Scientist: The target is an HTH lysR-type domain-containing protein from a Clostridiales bacterium.

Target sequence: MYTKVRVTLRNDDCEHEGHGFGRGIELLLAGVERHGSLNRAAKEMGMAYSKAWRIIKQAEEEFHIELLSRDGPHGSTLTEEGRVLFGRYVEMLHAAEQGALAVFDKYYKDIR

Starting nanobody, numbered sequentially along the chain: QVQLVESGGGLVQAGGSLRLSCAASGSIFNLYRMGWYRQAPGKQREVVATSVGNLFTKYADSVKGRFTISRDNDKNTVDLQMNNLKPEDTADYYCRAEEVLNIDSSYIYWGQGTQVTVSS

Modelled complex:
Amino acid sequence: MYTKVRVTLRNDDCEHEGHGFGRGIELLLAGVERHGSLNRAAKEMGMAYSKAWRIIKQAEEEFHIELLSRDGPHGSTLTEEGRVLFGRYVEMLHAAEQGALAVFDKYYKDIR
Amino acid sequence: QVQLVESGGGLVQAGGSLRLSCAASGSIFNLYRMGWYRQAPGKQREVVATSVGNLFTKYADSVKGRFTISRDNDKNTVDLQMNNLKPEDTADYYCRAEEVLNIDSSYIYWGQGTQVTVSS
């Protein structure tokens, strides 16, 4: 038995349902940092490049920021705003995981 | 299937140093978030240090400046260098890994733990 947590950031100003900033974007941005390429990040996740691009674009529109910038003809890098939002998301997800684990351990730490 | 094995624990005098190592049985490249956690007797398990890919390292306030987490993709290890150890650092230390399965799911692995005792 184990616990699993999802955290999604949403912008209150969004007029319609968006998808926010969640696990998928976190993984894509981490992949861009490792590979310098959104295409390679998407491939690592088993995701089509067009879907990865749309996910990033939708988050950029929801939060009114740029997450990626083009780095020459062959790559991408995180923007300064993208790095900040990524870091804050990772911190929030970690805190949520720790909170869930604490409650889980209170009731289930002795169960296999 | 990933197994995590910690090593490097032991008894050390206050002010001393230890290096913990966590070896993974699979490729560490697929292990997105790696971390070291600890649990002292009678206390809740707490985060000590985490590494997210190669982007971020994060430390508990109580260990900042003394502990350093590092990943070695060639050896499939995540190490915790612990310097200037204090009696308050006495705990069982656990390696934790997250393997990404897809965009919405991952799997969490824990090691068996290694004991660190810091004598005053």

Colleague: The complexes are computed models, and every effect on binding is judged from how their interfaces score, not from measurement.

Scientist: What happens with N102V and D104W, in the nanobody's CDR3?

Colleague: Predicted binding is sharply reduced. N102 only grazes the target's L27, and D104 its R6. With hydrophobic replacements, no reliable complex emerges. These polar residues may matter more for loop shape than for direct contact.

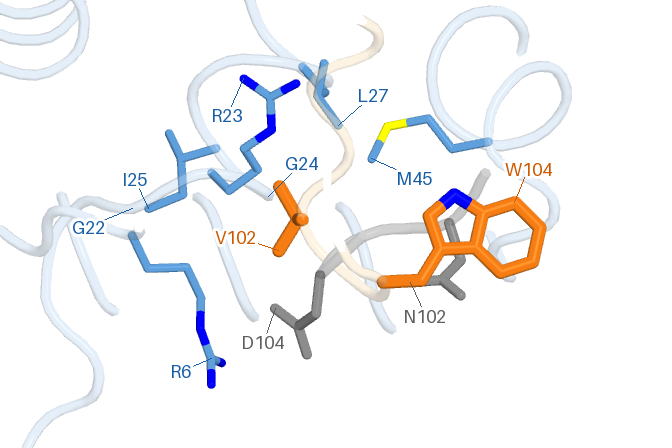
D104W and N102V, overlaid on the earlier pose near target R6, R23 and L27, with old side chains gray, new ones orange and target residues blue. In every panel, a dashed line is a polar contact in that particular model; the description keeps to bonds found in a majority of the models.

Scientist: And N102G with S106T, in the same loop?

Colleague: That pair comes out far behind in the prediction. S106 hydrogen-bonds to the target's K4 and R23, and N102 skims L27, but the variant has no dependable placement. Glycine's flexibility or threonine's branching could unsettle the loop.

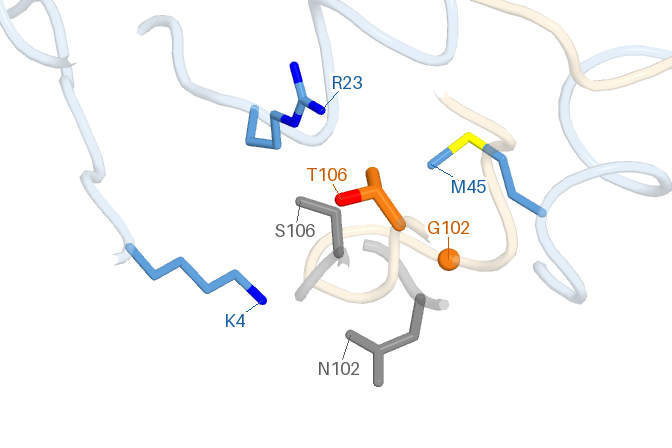
S106T and N102G with target K4, R23 and M45.

Scientist: How about D104Y with S106L?

Colleague: It underperforms badly in silico, with its position on the target uncertain. A charge near the target's R6 and a hydroxyl facing K4 and R23 give way to bulkier groups, which may suit that basic patch poorly.

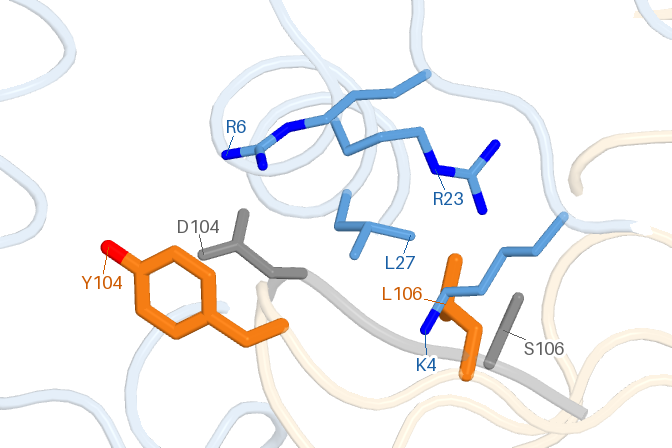
S106L and D104Y with target K4, R6, R23 and L27.

Scientist: The next step combines E98L and S106T.

Colleague: It is far inferior by the score and yields no trustworthy pose. The nanobody's E98, in CDR3, sits near the like-charged target E97 but forms a salt bridge with R23. Leucine cannot pair that way, though the threonine may share the blame.

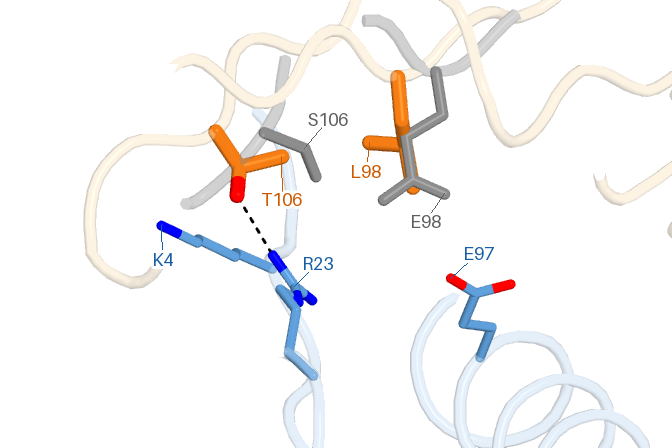
S106T and E98L with target K4, R23 and E97.

Scientist: What about G53K in CDR2 with Y107F in CDR3?

Colleague: Predicted binding is greatly reduced, and no convincing complex forms. G53 lies at the fringe of the target's R34, and Y107 brushes its Y2. A lysine near that arginine could bring crowding and repulsion, but neither change is isolated here.

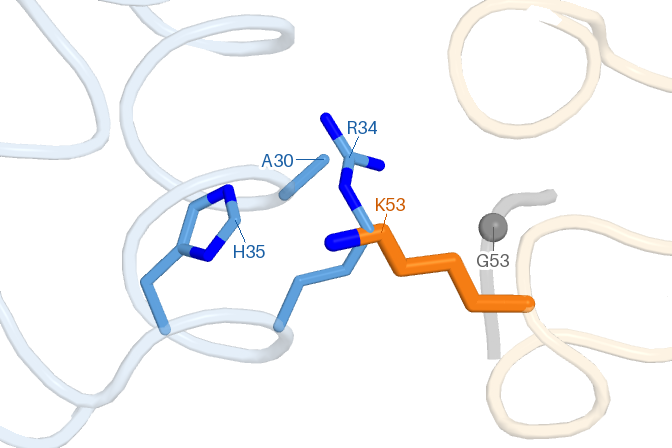
G53K, overlaid on the earlier pose, with target A30, R34 and H35.

Scientist: Then R33L in CDR1 with S106P?

Colleague: This comes out well behind in the prediction, without a settled pose. The nanobody's R33 forms salt bridges with target E26 and E97 and rests against L93. Leucine gives up the charge, while proline lacks serine's hydroxyl and constrains the backbone near target K4. Either could be costly.

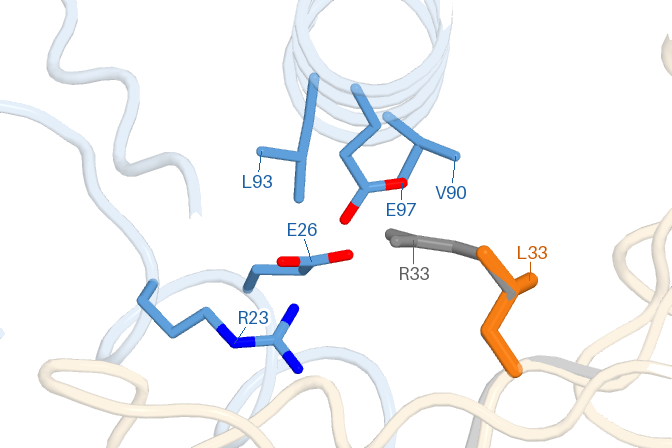
R33L, overlaid on the earlier pose, with target R23, E26, V90, L93 and E97.

Scientist: What does L55T do alone, in CDR2?

Colleague: It heavily underperforms in silico, so the starting design remains the current lead. L55 leans on the target's E33 and F86, whereas the threonine variant cannot be placed reliably. This design apparently depends on leucine's larger nonpolar surface.

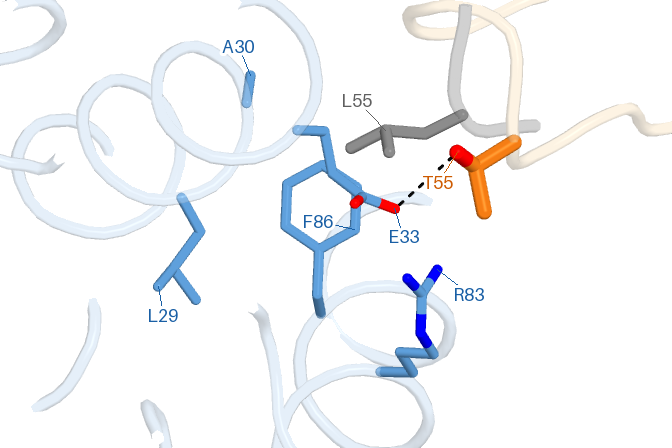
L55T with target L29, A30, E33, R83 and F86.

Scientist: Now Y32H in CDR1 with I103M in CDR3?

Colleague: Predicted binding is greatly improved, and this becomes the current lead. Histidine keeps tyrosine's hydrogen bond to target E26 and its packing against E26 and L27, but no longer reaches A30. Methionine retains contact with target G24 and M47 and exchanges packing on M45 for a backbone-to-backbone hydrogen bond.

CDR2 gains too: V52 meets target V90, and L55 reaches L29 and L78. The smaller ring or the more flexible methionine may let the nanobody sit more snugly, but the credit belongs to the pair.

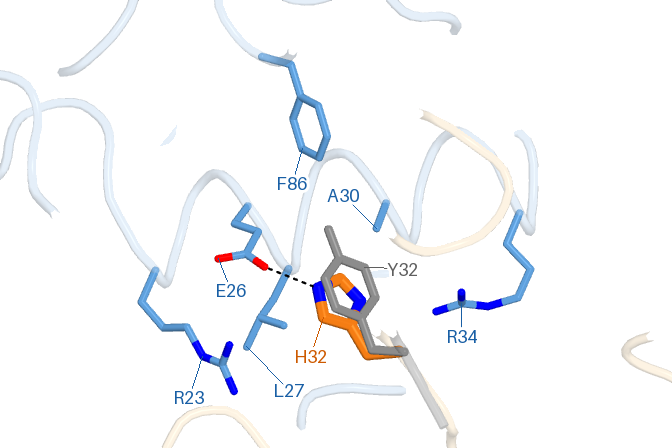
Y32H with target R23, E26, L27, A30, R34 and F86.

Scientist: And L55T on this background?

Colleague: Here it comes out ahead in the prediction and is carried forward. Leucine touches target L29, E33, L78, R83 and F86. Threonine touches just E33, but hydrogen-bonds to it, and the neighbouring F56 picks up E33, L78 and R83. F56 loses target V90, and M103 loses its backbone bond to M45.

Presumably the earlier changes allow F56 to take over leucine's packing. The same change can fare quite differently in another context.

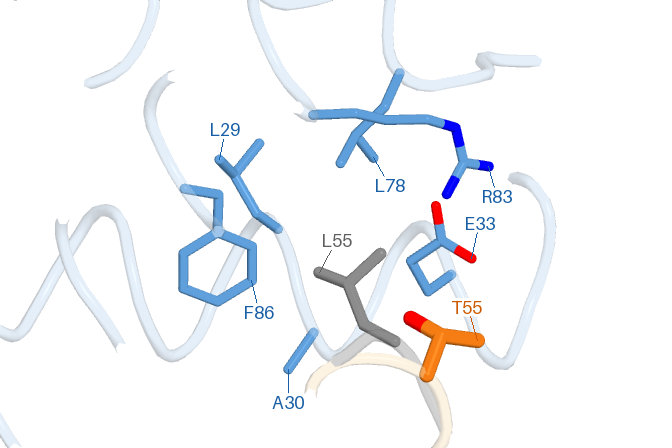
L55T with target L29, A30, E33, L78, R83 and F86.

Scientist: What follows from F56V and Y59H, both in CDR2?

Colleague: The variant is much inferior by the score, with no credible docking. F56 spreads across target E33, L78, R83, F86 and G87, while Y59 hardly reaches H94. Valine is probably too small to cover that surface, although the histidine could contribute.

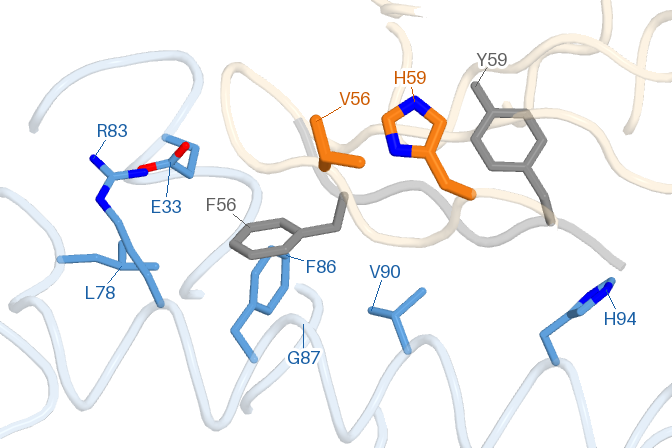
F56V and Y59H with target E33, L78, R83, F86, G87 and H94.

Scientist: How do E98Y and I108Y fare in CDR3?

Colleague: They underperform in silico. Y98 escapes the like charge of target E26 but replaces the R23 salt bridge with a hydrogen bond. Y108 lies against target Y2 and K4, just as isoleucine does. M103 also loses target G24, and S106 a bond to K4, so the larger rings may shift the loop.

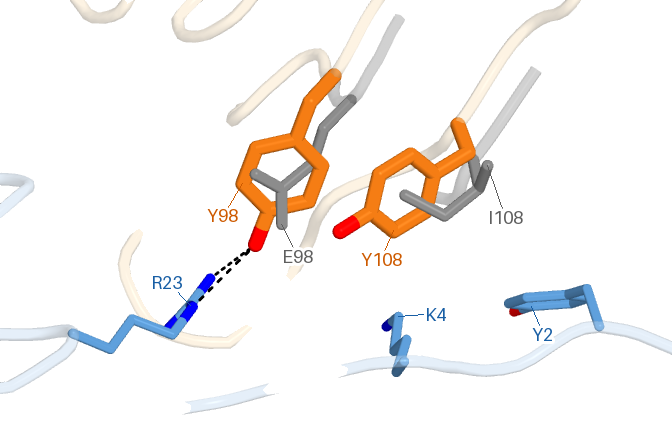
I108Y and E98Y with target Y2, K4 and R23.

Scientist: What about R96A and I108P, also in CDR3?

Colleague: Predicted binding is strongly reduced. R96 pairs with the target's E97, and I108 sits against Y2 and K4. Neither replacement holds a consistent contact. Losing the salt bridge and stiffening the loop are both plausible causes.

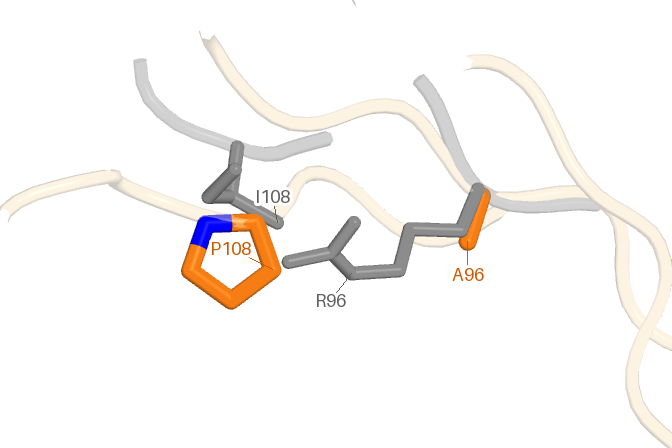
I108P and R96A, with the old binder laid onto the new pose and no target residue near enough to draw.

Scientist: And L101R with S106H in that loop?

Colleague: The pair falls behind in the prediction. The nanobody's L101 skims target E44, and arginine makes no salt bridge there, merely brushing E44 and M45. Histidine still hydrogen-bonds to target K4, but serine's backbone bond goes, as does I108's packing on K4. The added bulk may displace this stretch.

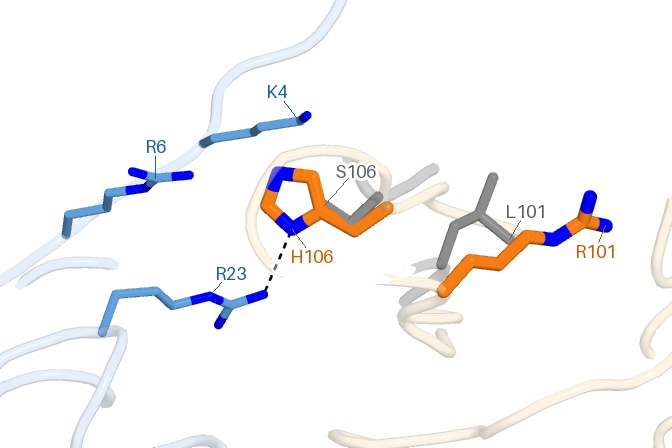
S106H and L101R with target K4, R6 and R23.

Scientist: What does Y107F do by itself?

Colleague: Predicted binding is essentially unchanged, and the current lead stays. Either ring only grazes the target's K4, so the hydroxyl seems dispensable. That points toward G53K in the earlier pairing, though the background differs.

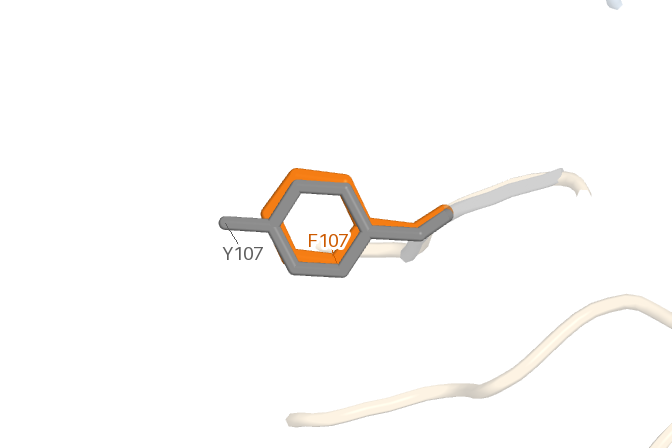
Y107F, with no target residue near enough to draw.

Scientist: The next step is H32Y with R33Y, in CDR1.

Colleague: It is inferior by the score. Y32 leaves target E26, hydrogen-bonding to E44 and lying along L27, A30, G31 and R34. Y33 hydrogen-bonds to E26, but arginine's salt bridge there is gone, along with its contacts to target V5 and L93. The new contacts apparently cannot make up for the old arrangement around E26.

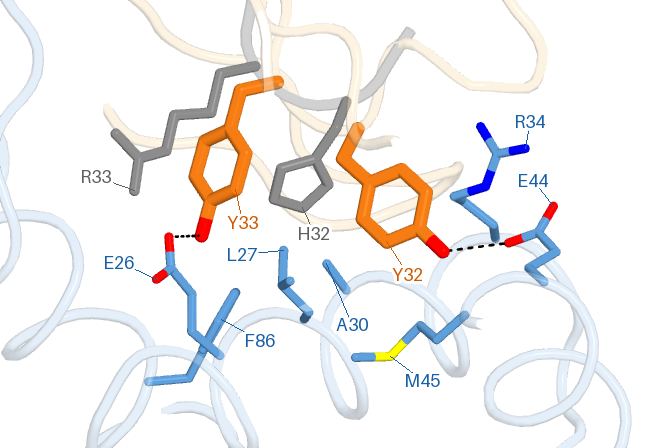
H32Y and R33Y with target E26, L27, A30, R34 and E44.

Scientist: What about N30D in CDR1 with S106G?

Colleague: Predicted binding is reduced. D30 turns a glancing contact with target R34 into a salt bridge. Glycine keeps the backbone bond to target K4 while losing the side-chain one, and M103 and D104 gain backbone bonds to R6. These contacts don't explain the decline, and an extra salt bridge guarantees nothing.

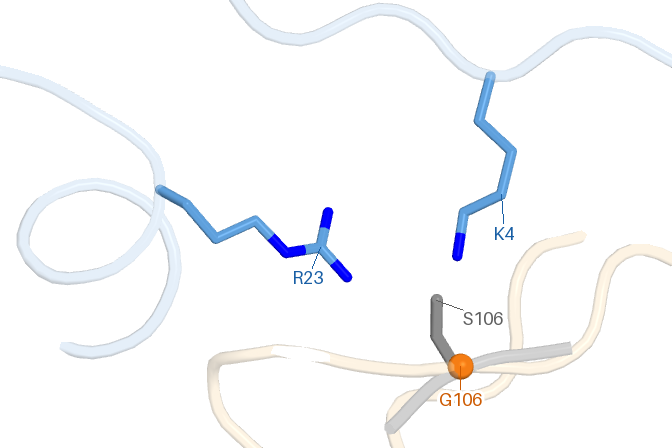
S106G with target K4 and R23.

Scientist: And H32Y with Y107E?

Colleague: That comes out far behind in the prediction. Y32 keeps histidine's contacts with target E26 and L27 and adds A30. E107 makes no lasting contact where tyrosine brushes target K4, and S106 loses its backbone bond to K4. The glutamate may disturb CDR3, or the return to tyrosine may undo the earlier gain.

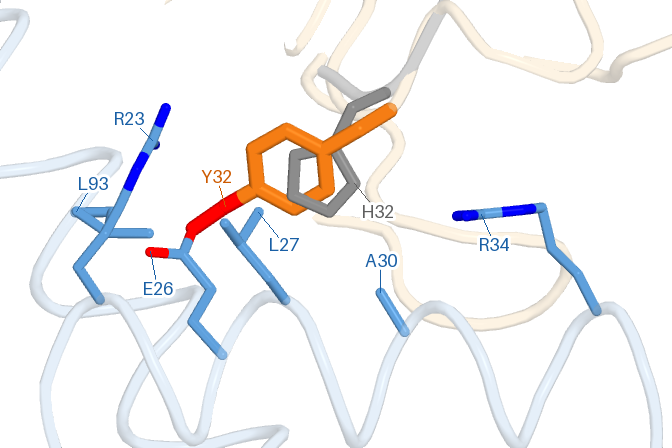
H32Y with target R23, E26, L27, A30, R34 and L93.

Scientist: How does S106A do alone?

Colleague: It is about level by the score, so serine stays. Alanine loses the hydrogen bonds to target K4 and only skims K4 and R23, while M103 regains its backbone bond to M45. Serine's bonds therefore look optional on this lead. The earlier losses involving position 106 may reflect bulk, backbone effects or the accompanying changes.

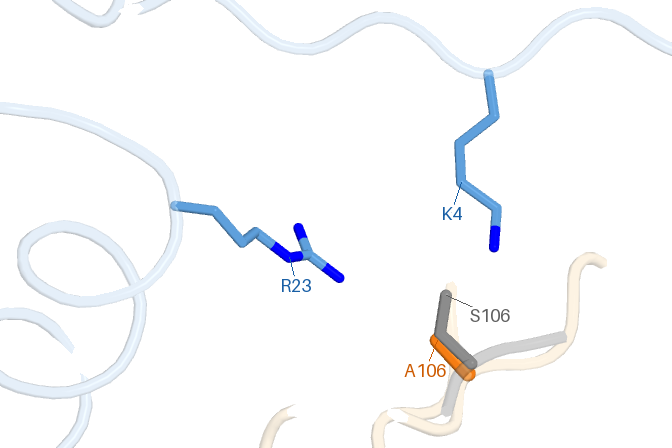
S106A with target K4 and R23.

Scientist: What about V52I and K58V in CDR2?

Colleague: Together they outperform the current lead in silico and are kept. Isoleucine rests on target V90, as valine does. V58 gives up lysine's salt bridge to target E91, but still packs against E91 and H94 and adds V90. Elsewhere, F29 gains target R34 and H35, and framework R45 a backbone bond to D105. Nonpolar cover around V90 may be worth more than an exposed ion pair, though neither change is isolated.

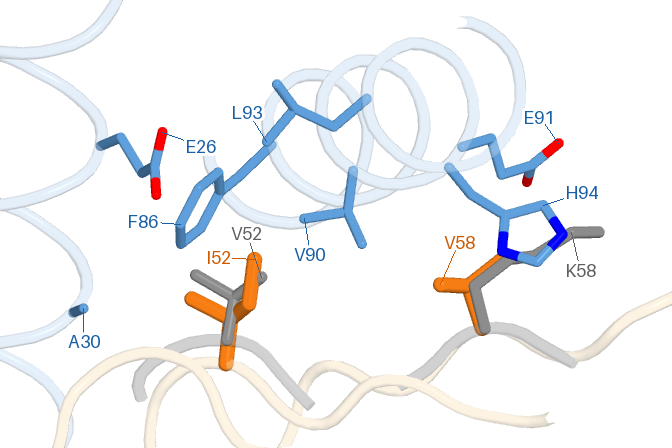
V52I and K58V with target F86, V90, E91, L93 and H94.

Scientist: Which design is best overall?

Colleague: That one, carrying Y32H, V52I, L55T, K58V and I103M. It is far superior to the start by the score, and its interface is modelled with confidence.

Final sequence: QVQLVESGGGLVQAGGSLRLSCAASGSIFNLHRMGWYRQAPGKQREVVATSIGNTFTVYADSVKGRFTISRDNDKNTVDLQMNNLKPEDTADYYCRAEEVLNMDSSYIYWGQGTQVTVSS

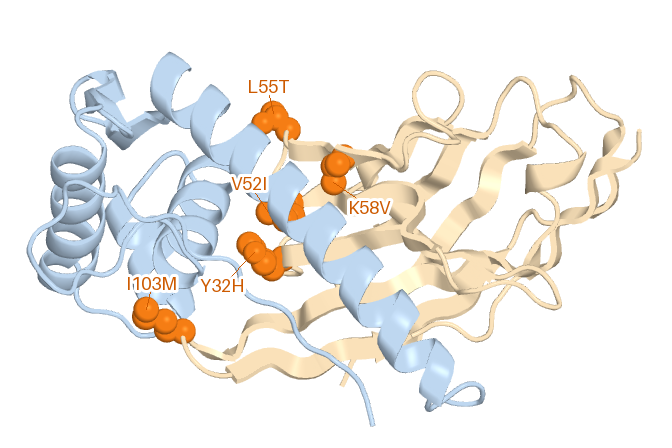
The final complex, with the target pale blue, the binder pale orange and side chains that differ from the start as orange spheres.

Scientist: So what does this target want from a binder?

Colleague: The predictions favor nonpolar packing on its helices, alongside matched polar contacts. In CDR2, that means an aromatic at 56 against target L78, R83, F86 and G87, and branched hydrophobic residues at 52 and 58 over V90. Threonine at 55 suits target E33, but only once H32 and M103 are present.

In CDR1, they favor histidine at 32 and arginine at 33, both engaging target E26. In CDR3, they favor an acid at 98 for target R23, methionine at 103 by M45, and serine or alanine at 106 beside K4. Framework Y37, R45 and V47 add contacts along the target helix from H94 to D105.

They disfavor shrinking F56, removing the charges at 33, 96 or 98, and putting bulky hydrophobic residues or proline into CDR3 at 104, 106 or 108. Most of those warnings come from paired changes, so they are less certain for any single residue.